# A minibinder against Rhodanobacter amicyanin

The target is amicyanin from Rhodanobacter.

Target sequence: MKKTMTLPNIRRYGMSCMTACLWLLSATFSVQASTPTQGVDISKMAFRPGDMTVKPGTKVTWTNRDQIPHTVTSKDKGGVLTSQGLDTGDSYSYTFTQPGDYVYFCTVHPFMIGVVHVRK

Starting binder: QRYRRIYEEEYARYGYLDRFSPEHREELIEGMRRYFRREGRPELAERLLAEARKSPNPSEALMRLFLKVLDQ

Predicted starting complex, target first:
Amino acid sequence: MKKTMTLPNIRRYGMSCMTACLWLLSATFSVQASTPTQGVDISKMAFRPGDMTVKPGTKVTWTNRDQIPHTVTSKDKGGVLTSQGLDTGDSYSYTFTQPGDYVYFCTVHPFMIGVVHVRK
Amino acid sequence: QRYRRIYEEEYARYGYLDRFSPEHREELIEGMRRYFRREGRPELAERLLAEARKSPNPSEALMRLFLKVLDQ
Repeated sequence: MKKTMTLPNIRRYGMSCMTACLWLLSATFSVQASTPTQGVDISKMAFRPGDMTVKPGTKVTWTNRDQIPHTVTSKDKGGVLTSQGLDTGDSYSYTFTQPGDYVYFCTVHPFMIGVVHVRK
Repeated sequence: QRYRRIYEEEYARYGYLDRFSPEHREELIEGMRRYFRREGRPELAERLLAEARKSPNPSEALMRLFLKVLDQ
């Protein structure tokens, strides 16, 4: 007695094609990650916002919009924020990796206070 | 003492002294008020301002009084 007829390859070929397409779509959707970023404007002798909360790994960029220079300097001696003088349009960036509260000020205008809260 | 020394070094380095035009004066005053508001001492800002206004150079006097408070 002869073997039963095998089904046509169409379903196997079609499933292979669909599987390959799904694989390619998965690859394309998994590509793009960027560093989280946040901006702080320095204007009218203030950090704007002056109080912010970010996740670990966030890059914060301060940009001076005032006609006078400012700095971004940790309040604690030896702290991680240590900008040079920022002239109009200059920027300073720092990426926060450790949770905590980071209080900073302008060394030229010490009443200018800001804080970055880093929270998981 | 820390804040006075830091201020004097930045002052010498960047040379922005007589930029106390009327609009910068108002921003400096508001910055001072904002600071003491955060500290829970808004009346101290007004006392320092009143004292500074007696000086022939009120903006400089205000900054010197403020640095004195910080260096406690």

Every structure and binding effect described here is a computed prediction, and none has been measured.

## Helix 2 and the loop before it

Trial 1 makes the replacement Arg25→Gln in binder helix 2, where the arginine has no lasting contact with the target. Here predicted binding rises, and the variant becomes the template, the best design so far on which the next trial is built. Glutamine makes no lasting contact either, so the interface does not explain the gain.

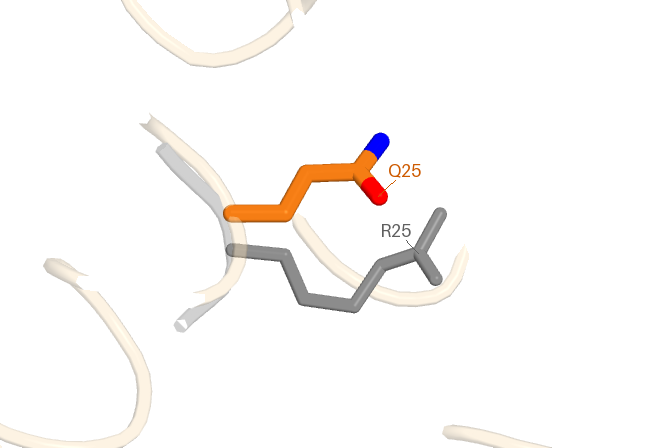
Arg25→Gln, with no target residue near enough to draw; close-ups show old side chains in gray, new ones in orange and target residues in blue. Each close-up shows one of several predicted models, with close polar atoms joined by dashes; the discussion ignores those that don't recur across predictions.

Trial 2 combines Arg2→Lys/Arg34→Lys. Arg2, in helix 1, hydrogen-bonds to the backbone of target Lys75 and lies against target Lys77, while Arg34, in helix 2, bonds to the backbone of target Met45. Computed affinity is far lower than the template's, and the binder cannot be placed reliably. Lysine keeps the charge but may not reproduce arginine's reach and hydrogen-bond geometry at one or both sites.

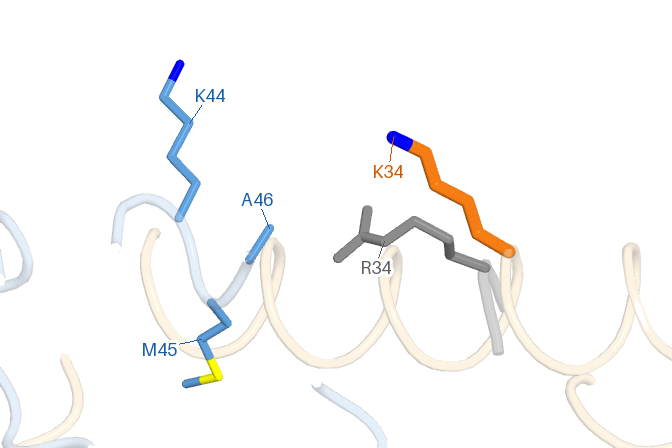
Arg34→Lys, laid onto the earlier pose, beside target Lys44, Met45 and Ala46.

Trial 3 is Leu17→Lys, in the loop after helix 1, where leucine only grazes target Ile68 and Pro69. The replacement appears to improve modelled binding and is carried forward. Lysine has no persistent partner, but binder Tyr7 now meets target Val108 and binder Arg38 rests on target Ile113. A largely exposed position plausibly suits a charged side chain better than a hydrophobic one.

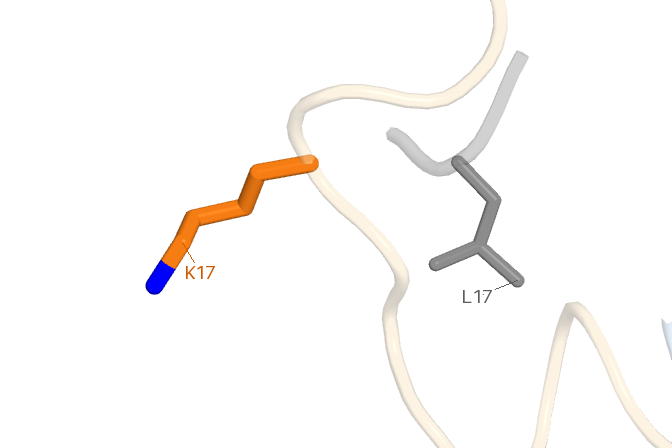
Leu17→Lys, with the old binder laid onto the new pose and no target residue near enough to draw.

## Around target Pro110 and Phe111

Trial 4 brings together Tyr16→Leu/Arg34→Gln/Phe66→Met. Tyr16, in the binder's loop, covers target Pro69, Arg34 sits near the like charge of target Arg48, and Phe66, in helix 4, lies across target Pro110 and Phe111. The set hurts predicted binding badly, leaving no dependable model of the complex. Losing aromatic rings against the target's prolines may outweigh any relief of repulsion, though the three effects cannot be separated.

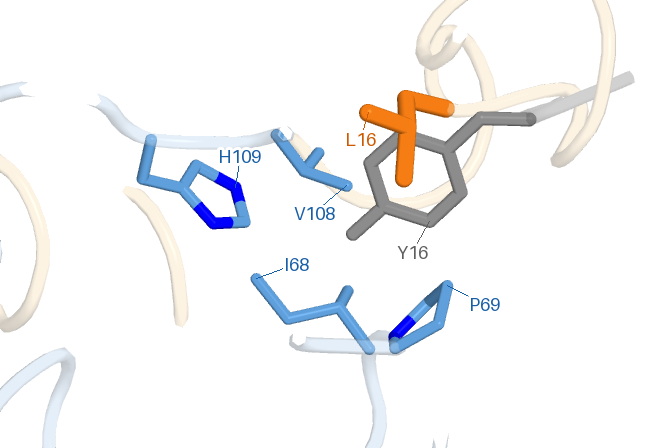
Tyr16→Leu beside target Ile68, Pro69, Val108 and His109.

Trial 5 tests Leu28→Phe in helix 2, where leucine fits against target Met45 and Phe111. With phenylalanine in place, the binder is expected to bind less well, and the template stays. The ring reaches the same partners, and binder Arg34 regains its bond to the backbone of target Met45. These contacts do not explain the loss, but extra bulk seems to offer no advantage.

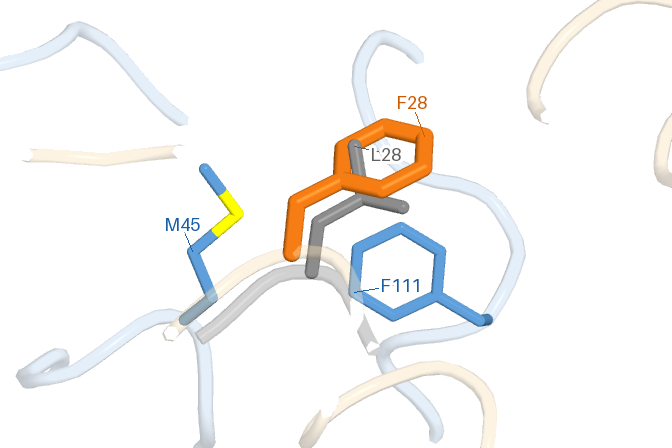
Leu28→Phe beside target Met45 and Phe111.

## Helix 1 and the neighbouring contacts

Trial 6 pairs Glu10→Ala/Ser59→Val. Glu10, in helix 1, touches and hydrogen-bonds to target Thr107, whereas Ser59, in helix 4, has no regular partner on the target. Here computed binding rises sharply, and the pair enters the template. Ala10 sits against target Thr107 and Val108, and Val59 stays clear of the interface. Binder Tyr7 and Met63 both reach target Pro110, while binder Tyr16 leaves target Pro69. Alanine may let the helix settle closer and spare the cost of partly burying a carboxylate, but valine could contribute through the binder's own fold.

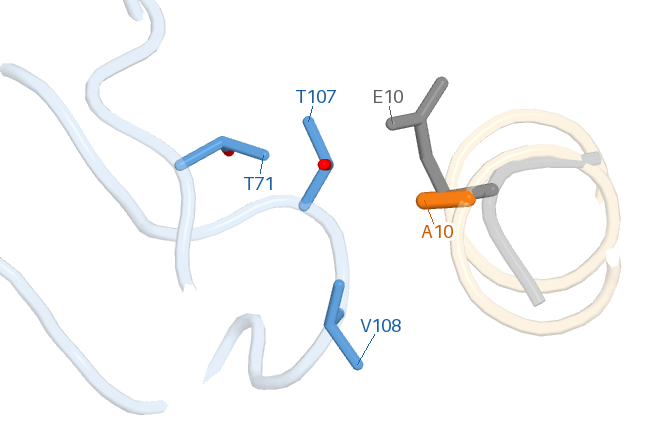
Glu10→Ala beside target Thr71, Thr107 and Val108.

Trial 7 makes Arg2→Ala/Ala10→Asn/Arg38→Met. Arg2 bonds to the backbone of target Lys75, Ala10 touches target Thr107 and Val108, and Arg38, in helix 2, leans on target Ile113 and bonds to its backbone. Against the template, predicted affinity is much lower, with no trustworthy binding position. Neither alanine nor methionine can replace arginine's side-chain hydrogen bonds, and asparagine brings a polar group to a close contact. Any of these could be responsible.

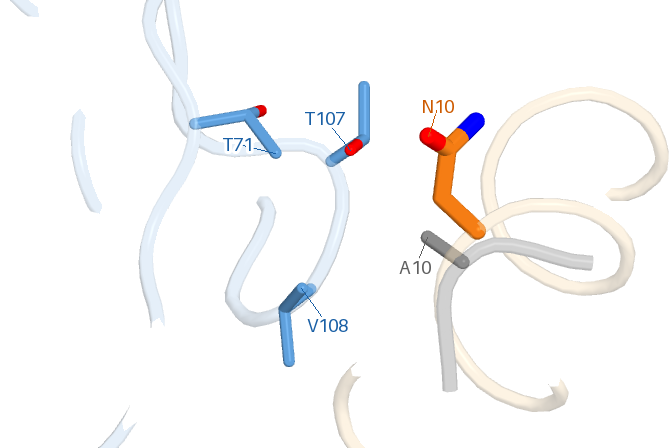
Ala10→Asn beside target Thr71, Thr107 and Val108.

Trial 8 revisits Leu28→Phe on the current template, where the leucine touches only target Phe111. The replacement appears to have essentially no effect on modelled binding and is not kept. Phenylalanine adds contact with target Met45, but binder His24 loses target Ile68, perhaps an even trade. In neither background does the larger side chain help.

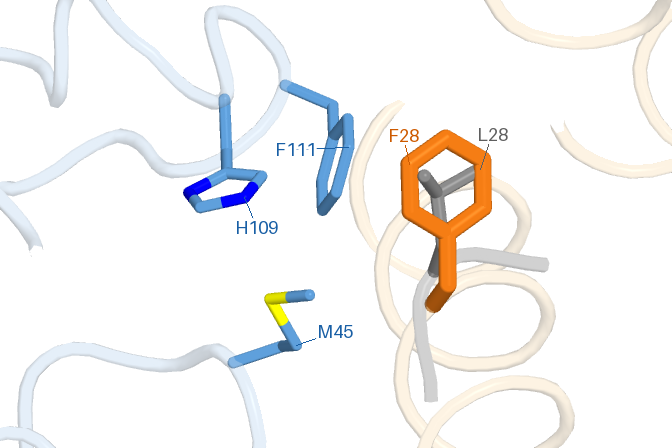
Leu28→Phe beside target Met45, His109 and Phe111.

Trial 9 takes up Tyr7→Lys/Tyr14→Phe/Leu28→Phe. In helix 1, Tyr7 covers target Val108 and Pro110, and Tyr14 spans target Pro69, Thr71, Gly85 and Val108 while hydrogen-bonding to target Gln84. Leu28 still touches target Phe111. This combination does great harm to predicted binding, and the docking becomes uncertain. Since Leu28→Phe alone is neutral on this template, suspicion falls on the charge introduced at position 7, the hydroxyl removed at position 14, or both.

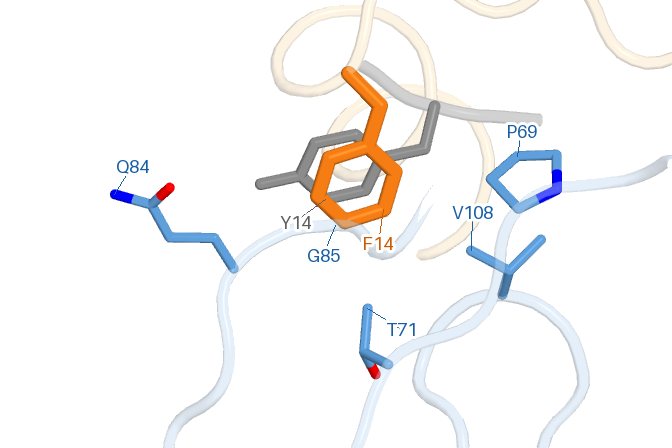
Tyr14→Phe beside target Pro69, Thr71, Gln84, Gly85 and Val108.

Trial 10 introduces Arg4→Gln/Tyr11→Phe/Ala45→Phe, the first two in helix 1 and the third in helix 3. None of the old residues holds a contact with the target. With these in place, the binder plausibly binds better in the model, and all three join the template. Only Phe11 reaches the target, at Val108, a natural partner for a nonpolar ring. Binder Tyr3 gains a hydrogen bond to target Lys75 and binder Tyr16 settles on target Ile68 and Pro69, although binder Met63 leaves target Pro110. The new Phe11 contact is an attractive explanation, but the other replacements may act indirectly.

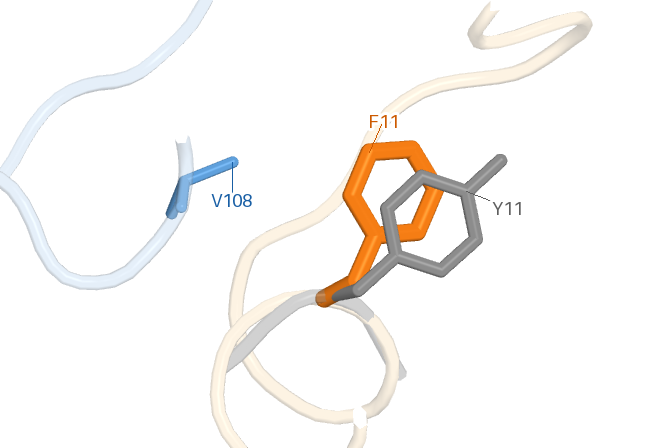
Tyr11→Phe beside target Val108.

## The patch from target Phe105 to Phe111

Trial 11 changes helix 2 with Gln25→Lys/Leu28→Val/Gly31→Arg. Gln25 is away from the target, Leu28 lies against target Met45 and Phe111, and Gly31 just brushes that same phenylalanine. Here predicted binding falls steeply, and no convincing complex emerges. Valine may be too short to fill leucine's place, and arginine may crowd a spot where glycine allows a close approach, but neither is tested alone.

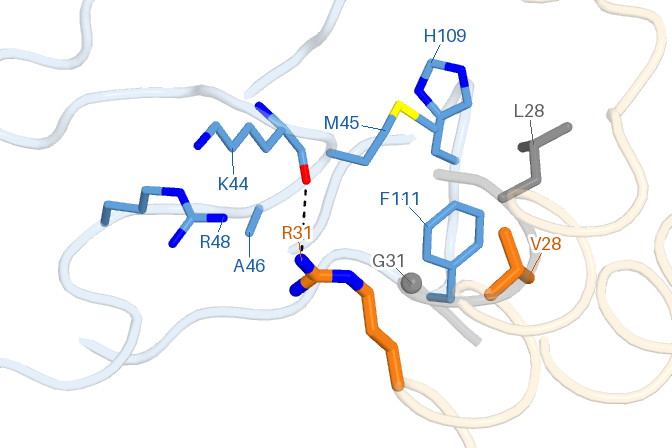
Leu28→Val/Gly31→Arg beside target Lys44, Met45, Ala46, Arg48, His109 and Phe111.

Trial 12 makes Tyr3→Ile/Gly31→Tyr/Met63→Val. Tyr3, in helix 1, rests on target Phe105 and bonds to target Lys75. Gly31 skims target Phe111, which Met63 contacts from helix 4. The variant's computed affinity is far below the template's, and its placement is unresolved. Both variants with a large residue at position 31 fare badly, consistent with a lack of room, though losing Tyr3's ring and hydroxyl or shortening Met63 could be enough.

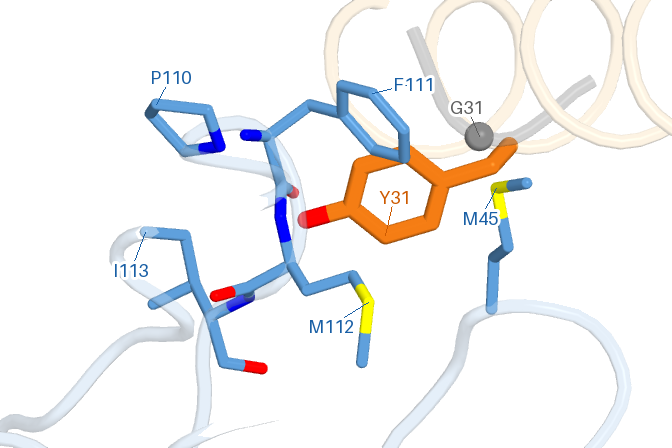
Gly31→Tyr, laid onto the earlier pose, beside target Met45, Pro110, Phe111, Met112 and Ile113.

Trial 13 pairs Tyr3→Asp/Phe66→Ile, replacing the ring that meets target Lys75 and Phe105 and the ring that covers target Pro110 and Phe111. The pair appears to impair predicted binding severely, and the model finds no reliable fit. Aspartate could in principle attract the target's lysine, but it offers little to a phenylalanine, and branched isoleucine lacks a broad, flat face. Lost aromatic packing at either site is a likely cause.

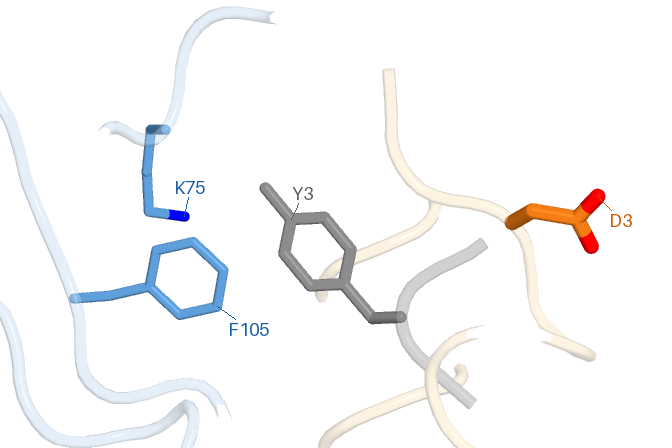
Tyr3→Asp, laid onto the earlier pose, beside target Lys75 and Phe105.

## From target Pro69 to Val108

Trial 14 concerns Gly15→Thr, in the loop after helix 1, where glycine makes only glancing contact with target Pro69. It hurts modelled binding and is dropped. Threonine finds no lasting partner. Binder Tyr14 trades its bond to target Gln84 for one to the backbone of target Gly85 and picks up target Val108. Binder Phe11 loses that valine, and binder Tyr3 loses its bond to target Lys75. Glycine probably permits a turn that a branched residue distorts.

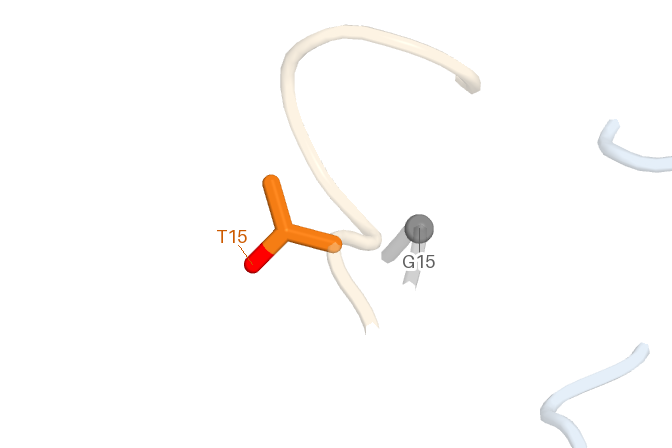
Gly15→Thr, with no target residue near enough to draw.

Trial 15 combines Tyr16→Trp/Phe66→Met. Tyr16 nestles against target Ile68, Pro69 and His109, hydrogen-bonding to the histidine, and Phe66 spans target Pro110 and Phe111. With both replaced, the binder is expected to bind far worse. Trp16 touches target Pro69, Val108 and His109 without the hydrogen bond, and Met66 retains only target Phe111. Binder Leu70 reaches target Pro110 as binder Tyr7 leaves it, Tyr14 again switches its bond from target Gln84 to Gly85, and Arg38 loses its bond to target Ile113. The original rings seem to fit better, though the blame cannot be divided.

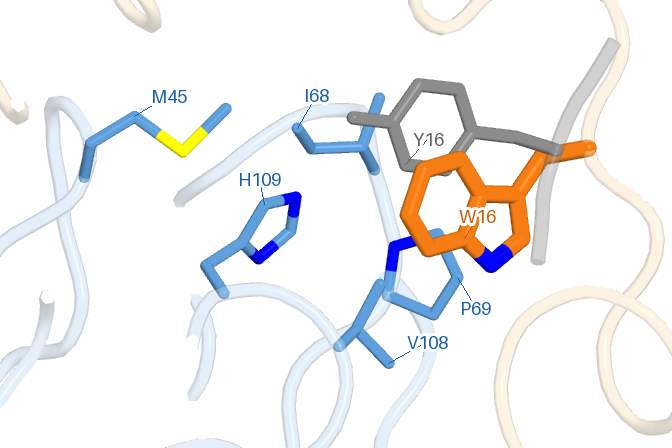
Tyr16→Trp beside target Met45, Ile68, Pro69, Val108 and His109.

Trial 16 is Ala10→Trp, where the methyl group tucks against target Thr107 and Val108. Here computed binding drops heavily. Tryptophan keeps target Val108 but otherwise turns to target Thr71 and Gly85, and binder Tyr14 loses that threonine. Binder Tyr3 gives up its bond to target Lys75, and it and binder Leu70 take over target Pro110 from Tyr7. The large ring probably shifts helix 1, in keeping with alanine outdoing the variants with glutamate or asparagine here.

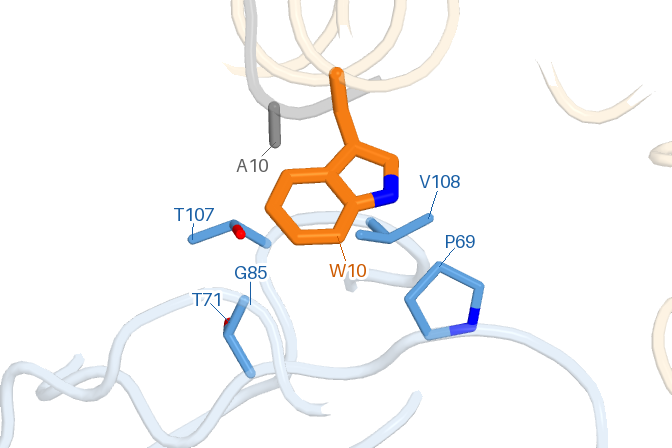
Ala10→Trp beside target Pro69, Thr71, Gly85, Thr107 and Val108.

## Along helix 2

Trial 17 tests Tyr35→Met, where the tyrosine lies across target Phe111 and Ile113. Predicted affinity is far lower than the template's, and the binder has no well-defined position. This single replacement suggests that hydrophobicity is not enough: flexible methionine probably cannot supply the broad, rigid surface of the ring.

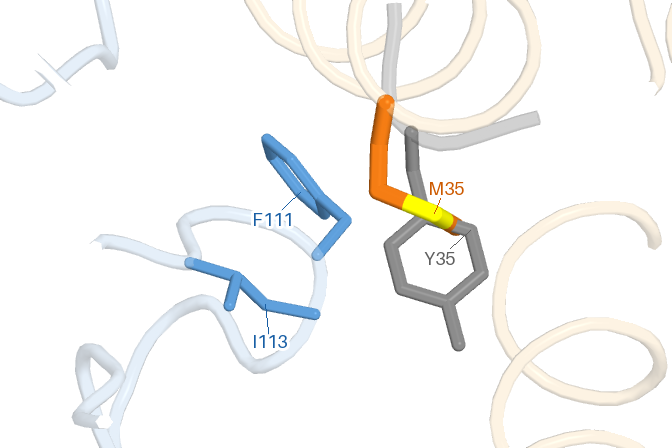
Tyr35→Met beside target Phe111 and Ile113.

Trial 18 is Glu27→Lys, where glutamate lies against target Lys44 and Met45. The replacement appears to weaken modelled binding greatly, leaving the arrangement of the complex in doubt. No salt bridge is seen for the glutamate, but reversing its charge next to the target's lysine plausibly turns attraction into repulsion.

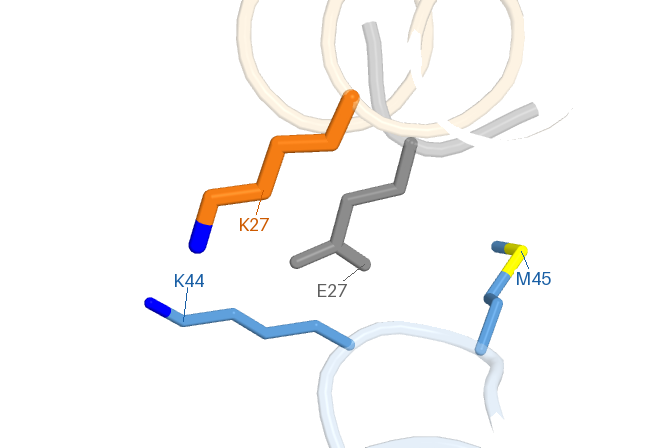
Glu27→Lys, laid onto the earlier pose, beside target Lys44 and Met45.

## What the target asks of a binder

The best design is the template from trial 10, carrying Arg4→Gln/Glu10→Ala/Tyr11→Phe/Leu17→Lys/Arg25→Gln/Ala45→Phe/Ser59→Val. It is predicted to bind far better than the starting design, with a confidently modelled interface.

Final binder: QRYQRIYEEAFARYGYKDRFSPEHQEELIEGMRRYFRREGRPELFERLLAEARKSPNPVEALMRLFLKVLDQ

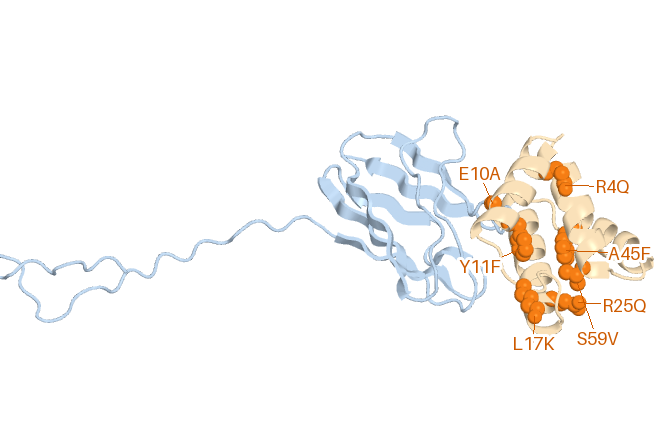
The final complex, with the target in pale blue, the binder in pale orange and side chains that differ from the start as orange spheres.

The predictions favor a hydrophobic cradle for target Phe111, formed by binder Leu28, Met32, Tyr35, Met63 and Phe66, with Tyr35 extending to target Ile113 and Phe66 to target Pro110. Along helix 1, they favor a small residue at position 10 against target Thr107 and Val108, surrounded by Ile6 and the rings of Tyr7 and Phe11.

At the rim, the preferred designs keep tyrosines that both pack and hydrogen-bond: Tyr3 to target Lys75, Tyr14 to target Gln84 and Tyr16 to target His109. They also keep Arg34 and Arg38 for the backbone of target Met45 and Ile113, Glu27 beside target Lys44, and glycine at positions 15 and 31.

The clearest things to avoid, because each is tested alone, are bulk at binder position 10, threonine at 15, a positive charge at 27 and methionine in place of the ring at 35. Phenylalanine at 28 brings no predicted benefit. The other preferences rest on modelled contacts and combined replacements, so they are less certain.